# A minibinder against a DUF814 domain-containing protein

The binder covered a surface of strands and adjoining loops on a DUF814 domain-containing protein from the Bacteroidota/Chlorobiota group. This surface offered hydrophobic patches, charged side chains and backbone groups available for hydrogen bonding. All structures and binding outcomes described here were computed, and none was measured.

Target sequence: METKDKEISEKFRKFEIDSGWTVYVGKNSENNDELTFRFAKPQDYWFHIRGASGSHTVLKGNQNITPPKDIIKKAASIAAYYSSQRNAKYVPVAFTQRKYVRKPKGANPGAVSVSKEEVVMVEPGLPKGEPTE

Starting binder, 69 residues: QDFFSDDEPEEKVEAYYRRAAAEGDEQAERSIRNWLAIIRARKQGRKVPFAFPDGDDAAYDAFIAELQQ

Folding the sequences together gives this model.
């Protein structure tokens, strides 16, 4: 248990947000793939900025509970913060359940496709009191 | 309206693009412009993988440029 927590923190950024929801962000292309395809469960929500480069972001929470829209927006804002567009006032962030995210054969680390997505416009930002790095 | 589905009309996204440009928000403008390019390619019947390309912004811009050829 403790060794697993240390490995997670070395590879992923972690943000605890309201109501028992937790957001994880990959630190590089290989950690993004590991976050998405090894750490995330099929029902977890996956986020990535649309139209620019950025990290993979996964929202974990209580089992079998659909995240409320305000939680989706907070996770999307974190994904936008860890993108090349972090200083924008509003950007599009794609999101879907992990089960709709696929790794195409031969794709580079971090490159994925999705079969179903929604997009939310958000301001990039982190939860209050969190490190800016 | 800040949530969009797969079939959202191009015109609503264009309005966000024009707003970003009018406000001088270059990062918002870039991300929305590139999103529009994907929507337009799909409307024209081109194969647009739902891929999120790996790399930095230059790699992303190269992907968009290829999509528009």
């Amino acid at each position: 248990m403790e060794t697993k927590d240390k490995e997670i923190s070395e590879k992923f950024r972690k943000f605890e947000i309201d109501s028992g929801w937790t957001v994880y962000v990959g630190k590089n292309s290989e950690n993004n793939d590991e976050l998405t395809f090894r750490f995330a469960k099929p029902q977890d929500y996956w986020f990535h900025i649309r139209g620019a480069s950025g990290s993979h972001t996964v929202l974990k929470g209580n089992q079998n509970i659909t995240p409320p829209k305000d939680i989706i927006k907070k996770a999307a804002s974190i994904a936008a913060y860890y993108s090349s567009q972090r200083n924008a006032k509003y950007v599009p962030v794609a999101f879907t359940q992990r089960k709709y995210v696929r790794k195409p054969k031969g794709a580079n680390p971090g490159a994925v496709s999705v079969s179903k997505e929604e997009v939310v416009m958000v301001e990039p930002g982190l939860p209050k009191g969190e490190p800016t790095e | 309206q800040d949530f969009f589905s797969d079939d959202e009309p191009e015109e609503k996204v264009e309005a966000y693009y024009r707003r970003a440009a009018a406000e001088g928000d270059e990062q918002a403008e870039r991300s929305i412009r590139n999103w529009l390019a994907i929507i337009r390619a799909r409307k024209q019947g081109r194969k647009v993988p739902f891929a999120f390309p790996d790399g930095d912004d230059a790699a992303y811009d190269a992907f968009i440029a290829e999509l528009q050829q």

The binder's N-terminal tail lay along target Val119 to Met121. Its first two helices flanked target Tyr90, the second continuing toward target Arg50, and the following loop reached target Trp46, His48 and Val112 to Val114. Each variant was made from, and compared with, the best design so far.

## Gln1 to Tyr

With Gln1 changed to Tyr, the binder was predicted to bind about as well as before. The glutamine had no lasting contact, whereas the tyrosine rested against target Tyr90 and Met121. However, binder Asp2 lost its salt bridge to target Lys73, so gains and losses may have cancelled. The change was not kept.

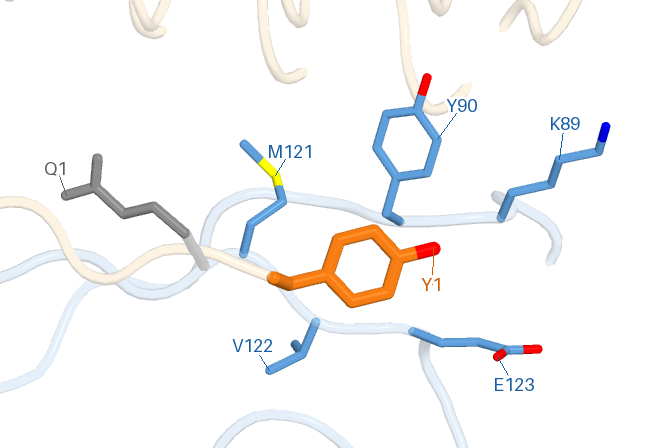
Gln1 to Tyr near target Tyr90 and Met121, with the old binder laid onto the new pose; the old side chain is gray, the new one orange and target residues blue. Only one of the repeated predictions is pictured each time, with dashes for its possible hydrogen bonds; the description keeps to bonds found in a majority of the models.

## Gln68 to Glu

For Gln68 to Glu, the computed effect on binding was essentially neutral. Neither side chain, near the end of the binder's third helix, engaged the target, which probably explains why the added charge mattered little. Gln68 stayed.

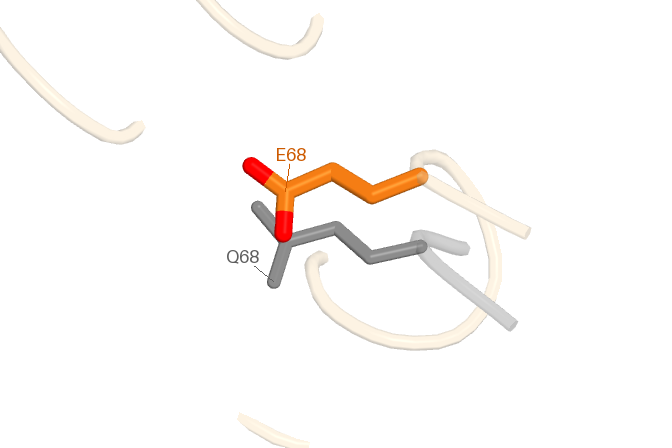
Gln68 to Glu, with no target residue near enough to draw.

## Phe50 to Asp

Carrying Asp in place of Phe50, the binder was impaired in predicted binding. In the loop after the second helix, the phenylalanine had lain against target Ser113 and Val114. Aspartate added backbone hydrogen bonds and a salt bridge to target Arg50, but approached the like charge of target Glu117, while binder Phe52 left target Trp46 and His48. The new polar contacts apparently did not repay these costs, and Phe50 was retained.

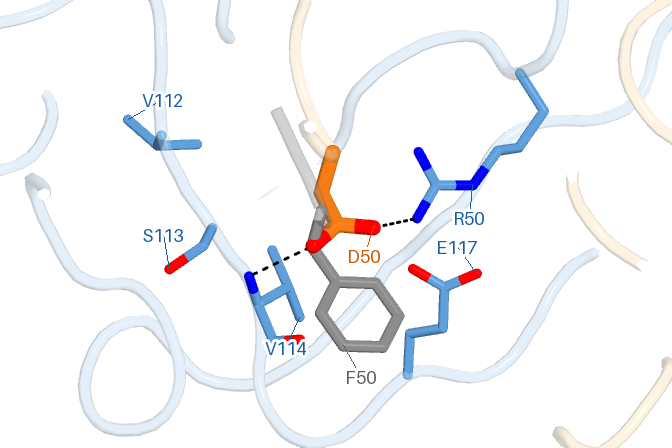
Phe50 to Asp beside target Arg50, Val114 and Glu117, with the old binder laid onto the new pose.

## Phe4 to Leu, Ala21 to Val, Phe50 to Asp and Asp54 to Val

With these changes in place, the binder was expected to bind worse. Leu4 preserved the tail's contacts, and position 21 remained off the interface. Asp50 touched only target Ser113, and Val54 traded a hydrogen bond to target Ser29 for packing near target His48. Since Asp50 had been unfavorable alone, it may have contributed here. The set was dropped.

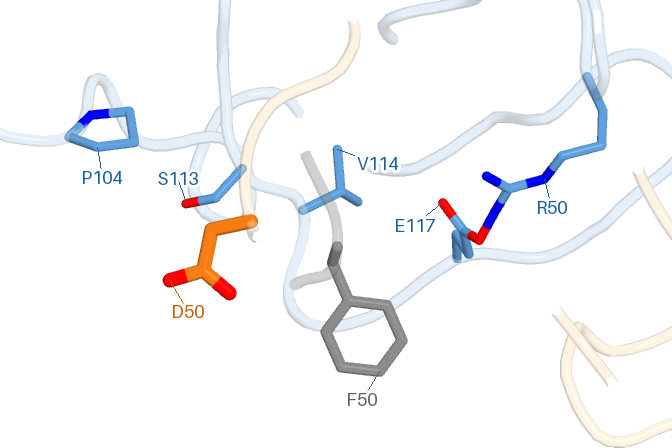
Phe50 to Asp among target Arg50, Ser113, Val114 and Glu117.

## Tyr16 to Leu, Ala20 to Lys, Arg30 to Lys and Tyr60 to Phe

The prediction for this variant was strongly unfavorable. Leu16 still met target Tyr90 and Met121, but Lys20 lacked the backbone hydrogen bond that Ala20 had made to target Tyr90. Lys30 lost the arginine's faint contacts, and Phe60, having no hydroxyl, gave up the bond to the backbone of target Gly51. No single change could be blamed, and none was kept.

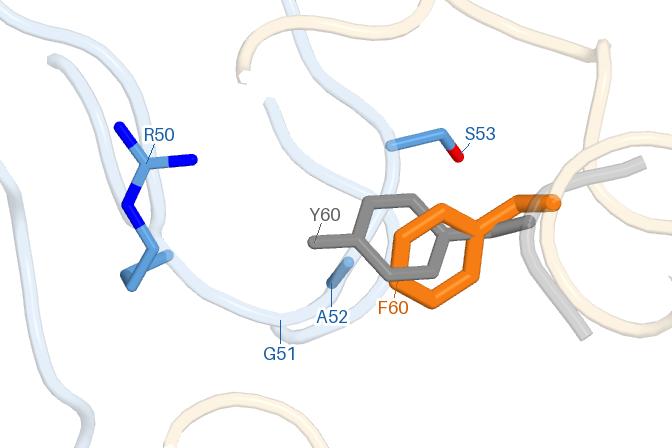
Tyr60 to Phe beside target Gly51 and Ala52.

## Ser31 to Gln

With Gln replacing Ser31, the binder was greatly impaired in modelled binding. The serine, on the second helix, had sat against target Pro92. Glutamine reached further, to target Gly51, Gln85, Val91 and the Arg50 backbone, but binder Asp25 lost target Ala88 and binder Gln27 lost target Asn87. The longer side chain probably disturbed the seating of its neighbors, and it was discarded.

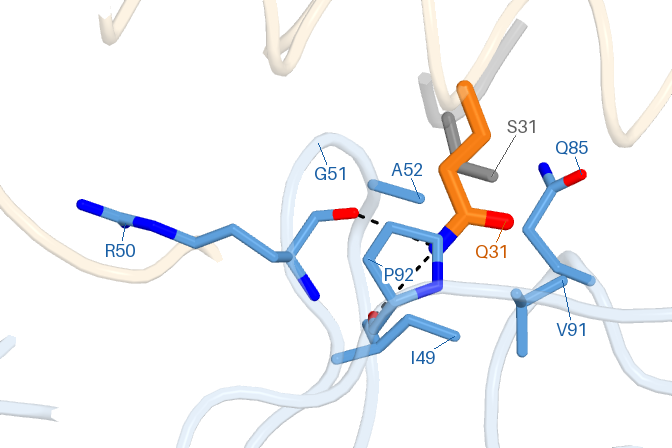
Ser31 to Gln among target Arg50, Gln85, Val91 and Pro92.

## Ala20 to Leu

With Leu at position 20, the binder was predicted to bind far worse. Alanine had let the backbone of the first helix hydrogen-bond to target Tyr90. Leucine only grazed that residue, and binder Gln27 lost its bonds to target Ser84 and Asn87. The extra bulk seemed to prevent a close approach, so Ala20 stayed.

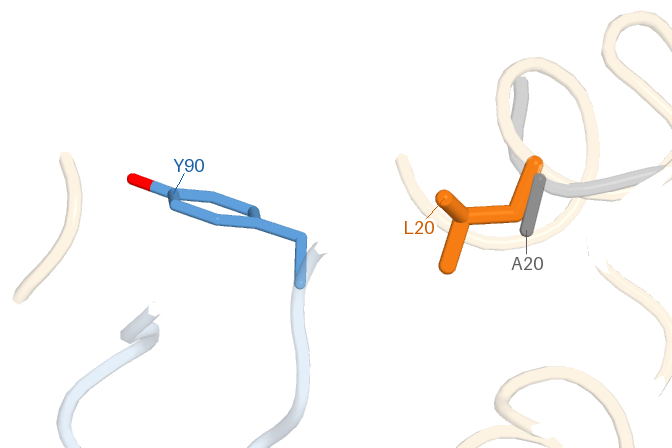
Ala20 to Leu next to target Tyr90.

## Ala28 to Glu

The computed effect of Ala28 to Glu was strongly unfavorable. This alanine on the second helix had lightly contacted target Gln85, Ala88, Tyr90 and Val91. Glutamate leaned on target Tyr90 without finding a charged partner, and binder Asp25 parted from target Ala88. The site probably suited neither its size nor its charge, and the change was rejected.

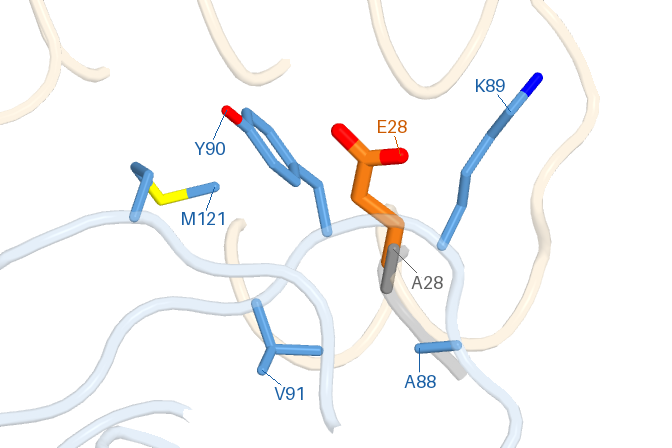
Ala28 to Glu near target Ala88, Tyr90 and Val91.

## Ser31 to Tyr

Carrying Tyr at position 31, the binder was much weaker in predicted binding. The ring added target Gln85 and Val91 to the serine's contact with Pro92, but binder Asp25 and Gln27 lost backbone partners in target Lys89 and Ser84. As with glutamine, a larger side chain apparently gained local contact at its neighbors' expense. Ser31 remained.

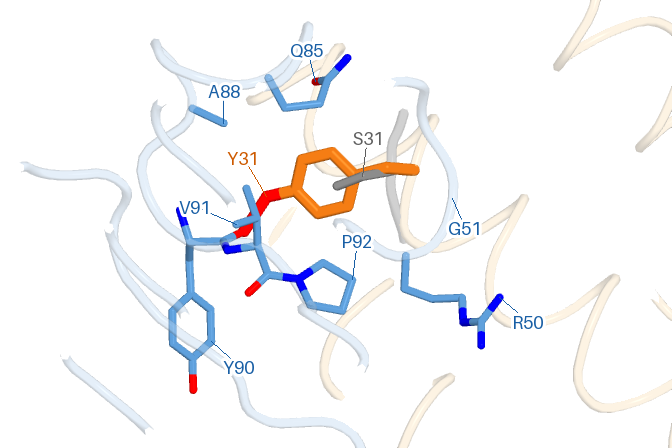
Ser31 to Tyr among target Gln85, Val91 and Pro92.

## Arg30 to Tyr, Trp35 to Phe, Phe50 to Val and Ala51 to Gly

With these changes in place, the binder was predicted to bind better. Tyr30 settled against target Ala52 and Gln85, which arginine had only skimmed. Phe35 kept the tryptophan's contacts with target Arg50, Pro92 and Val119. Val50 met target Trp46, His48 and Val114 and formed a backbone hydrogen bond with target Val112, while binder position 51 still made only slight contact.

Smaller loop residues may have allowed a closer fit, but the contributions could not be separated. This variant became the best design so far, and all four changes were carried forward.

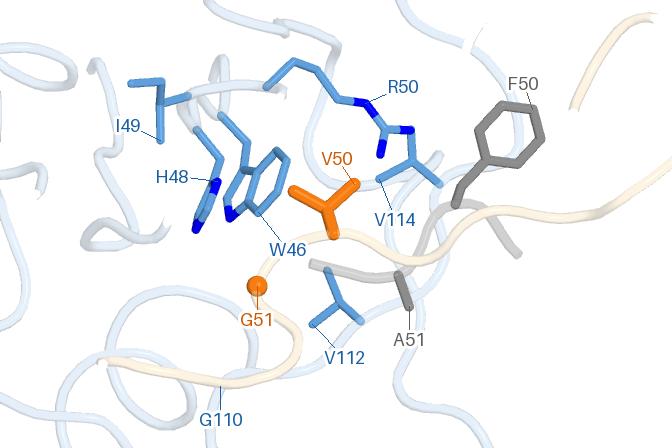
Phe50 to Val and Ala51 to Gly near target Trp46, His48, Val112 and Val114, with the old binder laid onto the new pose.

## Arg19 to Leu, Gln27 to Thr, Ala28 to Tyr and Asp56 to Tyr

The prediction for this set was strongly unfavorable. Leu19 lost the arginine's contact with target Tyr90, and the shorter Thr27 made none of glutamine's hydrogen bonds to the backbone of target Arg86 to Ala88. Tyr28 still touched target Tyr90, but binder Ala20 no longer did. Position 56 remained marginal. Damage around this target loop was a likely cause, and the set was discarded.

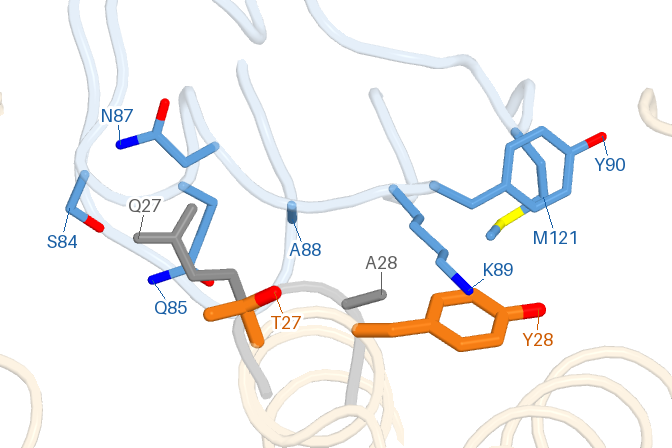
Gln27 to Thr and Ala28 to Tyr beside target Asn87, Ala88 and Tyr90.

## Gln1 to Tyr, Phe4 to Asn, Glu23 to Ala and Ser31 to Asn

Carrying these changes, the binder was severely impaired in predicted binding, and they were dropped. Previously, Gln1 had hydrogen-bonded to target Lys73, Phe4 had covered target Val119 and Met121, Glu23 had brushed target Lys89 and Tyr90, and Ser31 had touched target Val91. The variant could not be placed reliably on the target, so no new contacts were available to explain the result.

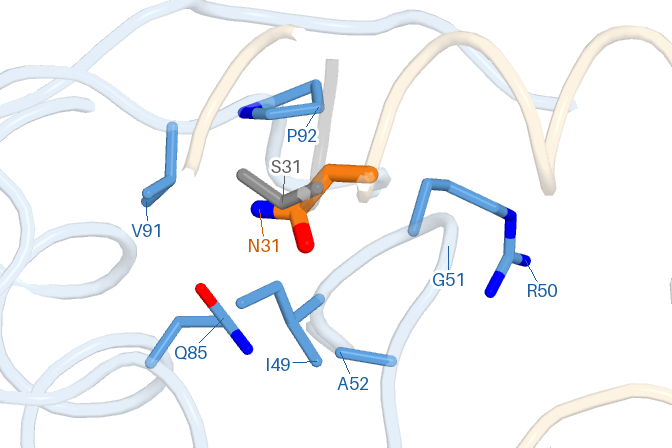
Ser31 to Asn near target Gln85, Val91 and Pro92.

## Phe4 to His, Ala20 to Ser, Ser31 to Val and Asp57 to Gly

With this set in place, the binder was expected to bind worse. His4 lost the packing against target Met121 and the backbone bond to target Val119, and binder Asp2 lost its backbone bond to target Met121. The small Ser20 preserved alanine's contacts, Val31 touched more of the target than serine had, and Gly57 gave up only weak contacts. A loosened tail was one plausible cause. None of the changes was kept.

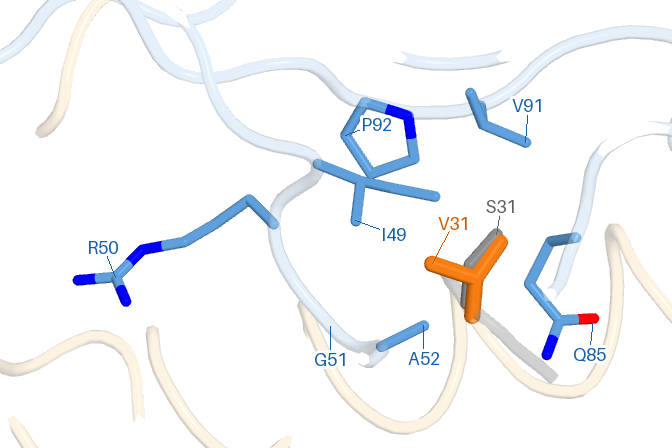
Ser31 to Val among target Ile49, Gly51, Val91 and Pro92.

## Asp25 to Ile

The computed effect of Asp25 to Ile was strongly unfavorable. In the turn between the first two helices, aspartate had hydrogen-bonded to the backbone of target Lys89. Isoleucine touched that lysine but could not make the bond, and binder Ala20 separated from target Tyr90. This suggested that the aspartate helped position its neighbors, and it was retained.

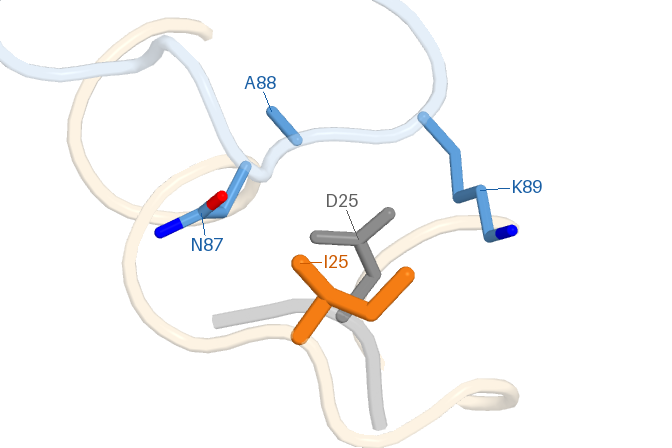
Asp25 to Ile beside target Asn87, Ala88 and Lys89.

## Asp25 to Ser

Carrying Ser at position 25, the binder was greatly impaired in modelled binding. Serine made no persistent contact, and binder Gln27 lost its bonds to target Arg86 and Asn87. Polarity alone was apparently insufficient, and the site probably needed the reach or charge of the carboxylate. Asp25 stayed.

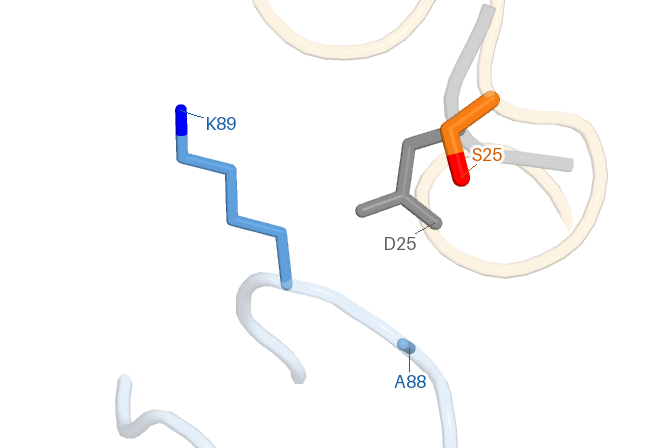
Asp25 to Ser near target Ala88 and Lys89.

## Asp2 to Gln, Phe3 to Arg, Phe4 to Tyr and Asn34 to Thr

With these changes in place, the binder was predicted to bind far worse, and they were rejected. Asp2 and Phe4 had paired with the target's backbone, and Asn34 had hydrogen-bonded to target Gly51. Phe3 had nestled among target Lys69, Ile72, Lys73, Phe95 and Val120. Arginine would be expected to suit that hydrophobic, lysine-edged site poorly, but no trustworthy arrangement of the complex emerged, leaving the cause uncertain.

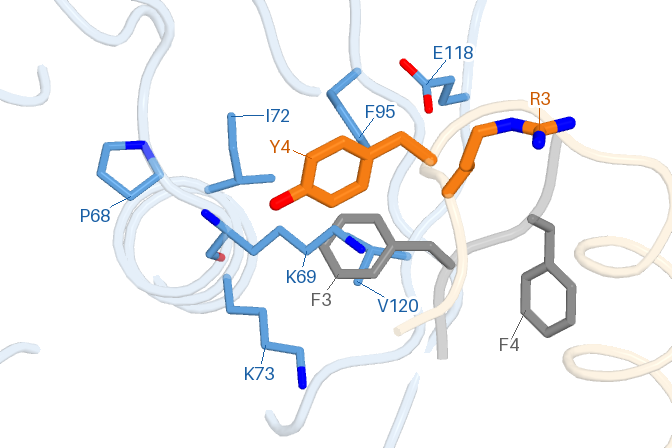
Phe3 to Arg and Phe4 to Tyr near target Ile72, Phe95 and Val120, with the variant laid onto the earlier design's pose.

## Gly51 to Asp

The prediction for binder Gly51 to Asp was favorable. Glycine had only brushed the target, whereas Asp51 formed hydrogen bonds with target Arg50, Val112, Ser113 and Val114, each involving backbone on one or both sides. Binder Val50 moved from target Trp46 and His48 to Pro104 and Ala111.

Aspartate had been unfavorable at position 50 in the starting design. One position along, it apparently secured the loop while leaving a hydrophobic neighbor in place. This variant became the best design so far.

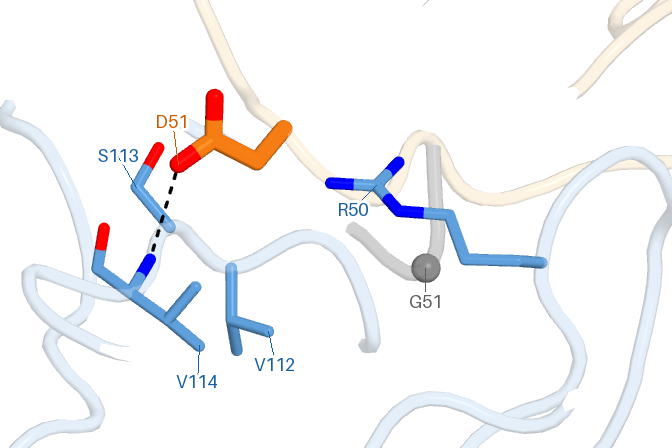
Binder Gly51 to Asp beside target Arg50 and Val112 to Val114, with the old binder laid onto the new pose.

## Arg42 to Asn

Carrying Asn in place of Arg42, the binder was much weaker in predicted binding. The arginine, late in the second helix, had formed a salt bridge with target Glu117 despite lying near target Arg50. Asparagine engaged neither, and the binder shifted, losing contacts with target Ala88, Val91 and Pro92. The salt bridge probably outweighed the nearby repulsion, and Arg42 was kept.

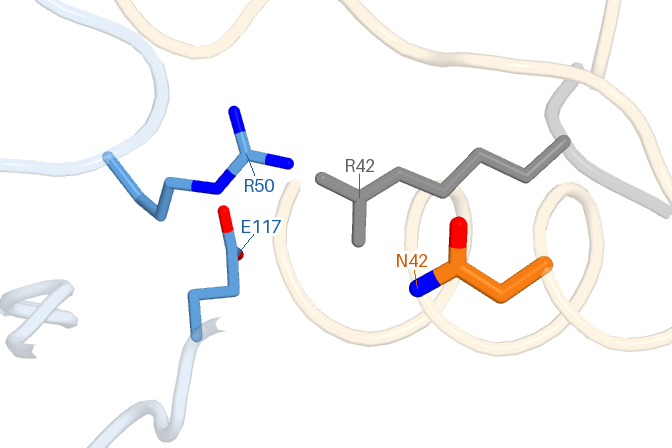
Arg42 to Asn near target Arg50 and Glu117.

## The final design

The best design overall differed from the start by Arg30 to Tyr, Trp35 to Phe, Phe50 to Val and Ala51 to Asp, the last by way of glycine. It was predicted to bind far better than the starting binder, with a confidently modelled interface.

Final sequence: QDFFSDDEPEEKVEAYYRRAAAEGDEQAEYSIRNFLAIIRARKQGRKVPVDFPDGDDAAYDAFIAELQQ

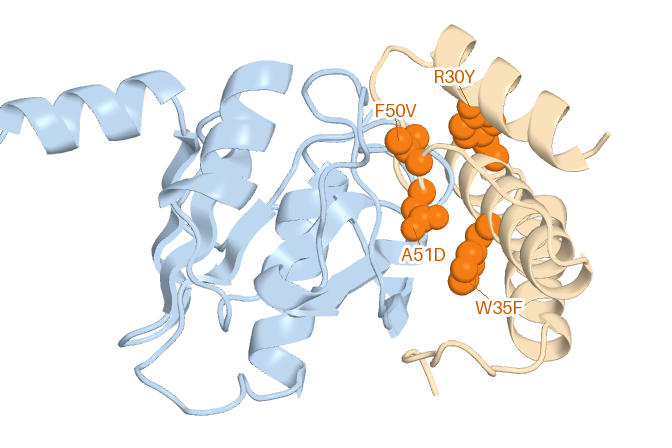
The whole final complex, with the target pale blue, the binder pale orange and side chains that differ from the start as orange spheres.

## What this target wants from a binder

The predictions favored a close fit around target Gln85 to Pro92, with small residues at binder positions 20, 28 and 31 and with Asp25 and Gln27 hydrogen-bonding to the target's backbone. They also favored a long, positive side chain at binder position 42, facing target Glu117, and aspartate at binder position 51, beside target Val112 to Val114.

Hydrophobic contact in the favored models came from binder Phe3 and Phe4 in the tail, Tyr16, Tyr30, Ile32 and Phe35 on the helices, and Val50 and Phe52 in the loop. Binder Asn34 and Tyr60 bonded to the backbone of target Gly51. These residues were not individually shown to be essential.

The predictions argued against bulk at binder positions 20, 28 and 31, removal of the Asp25 or Arg42 side chain, and aspartate at binder position 50. Extra contacts at one position were no guarantee of improvement when neighboring contacts were lost.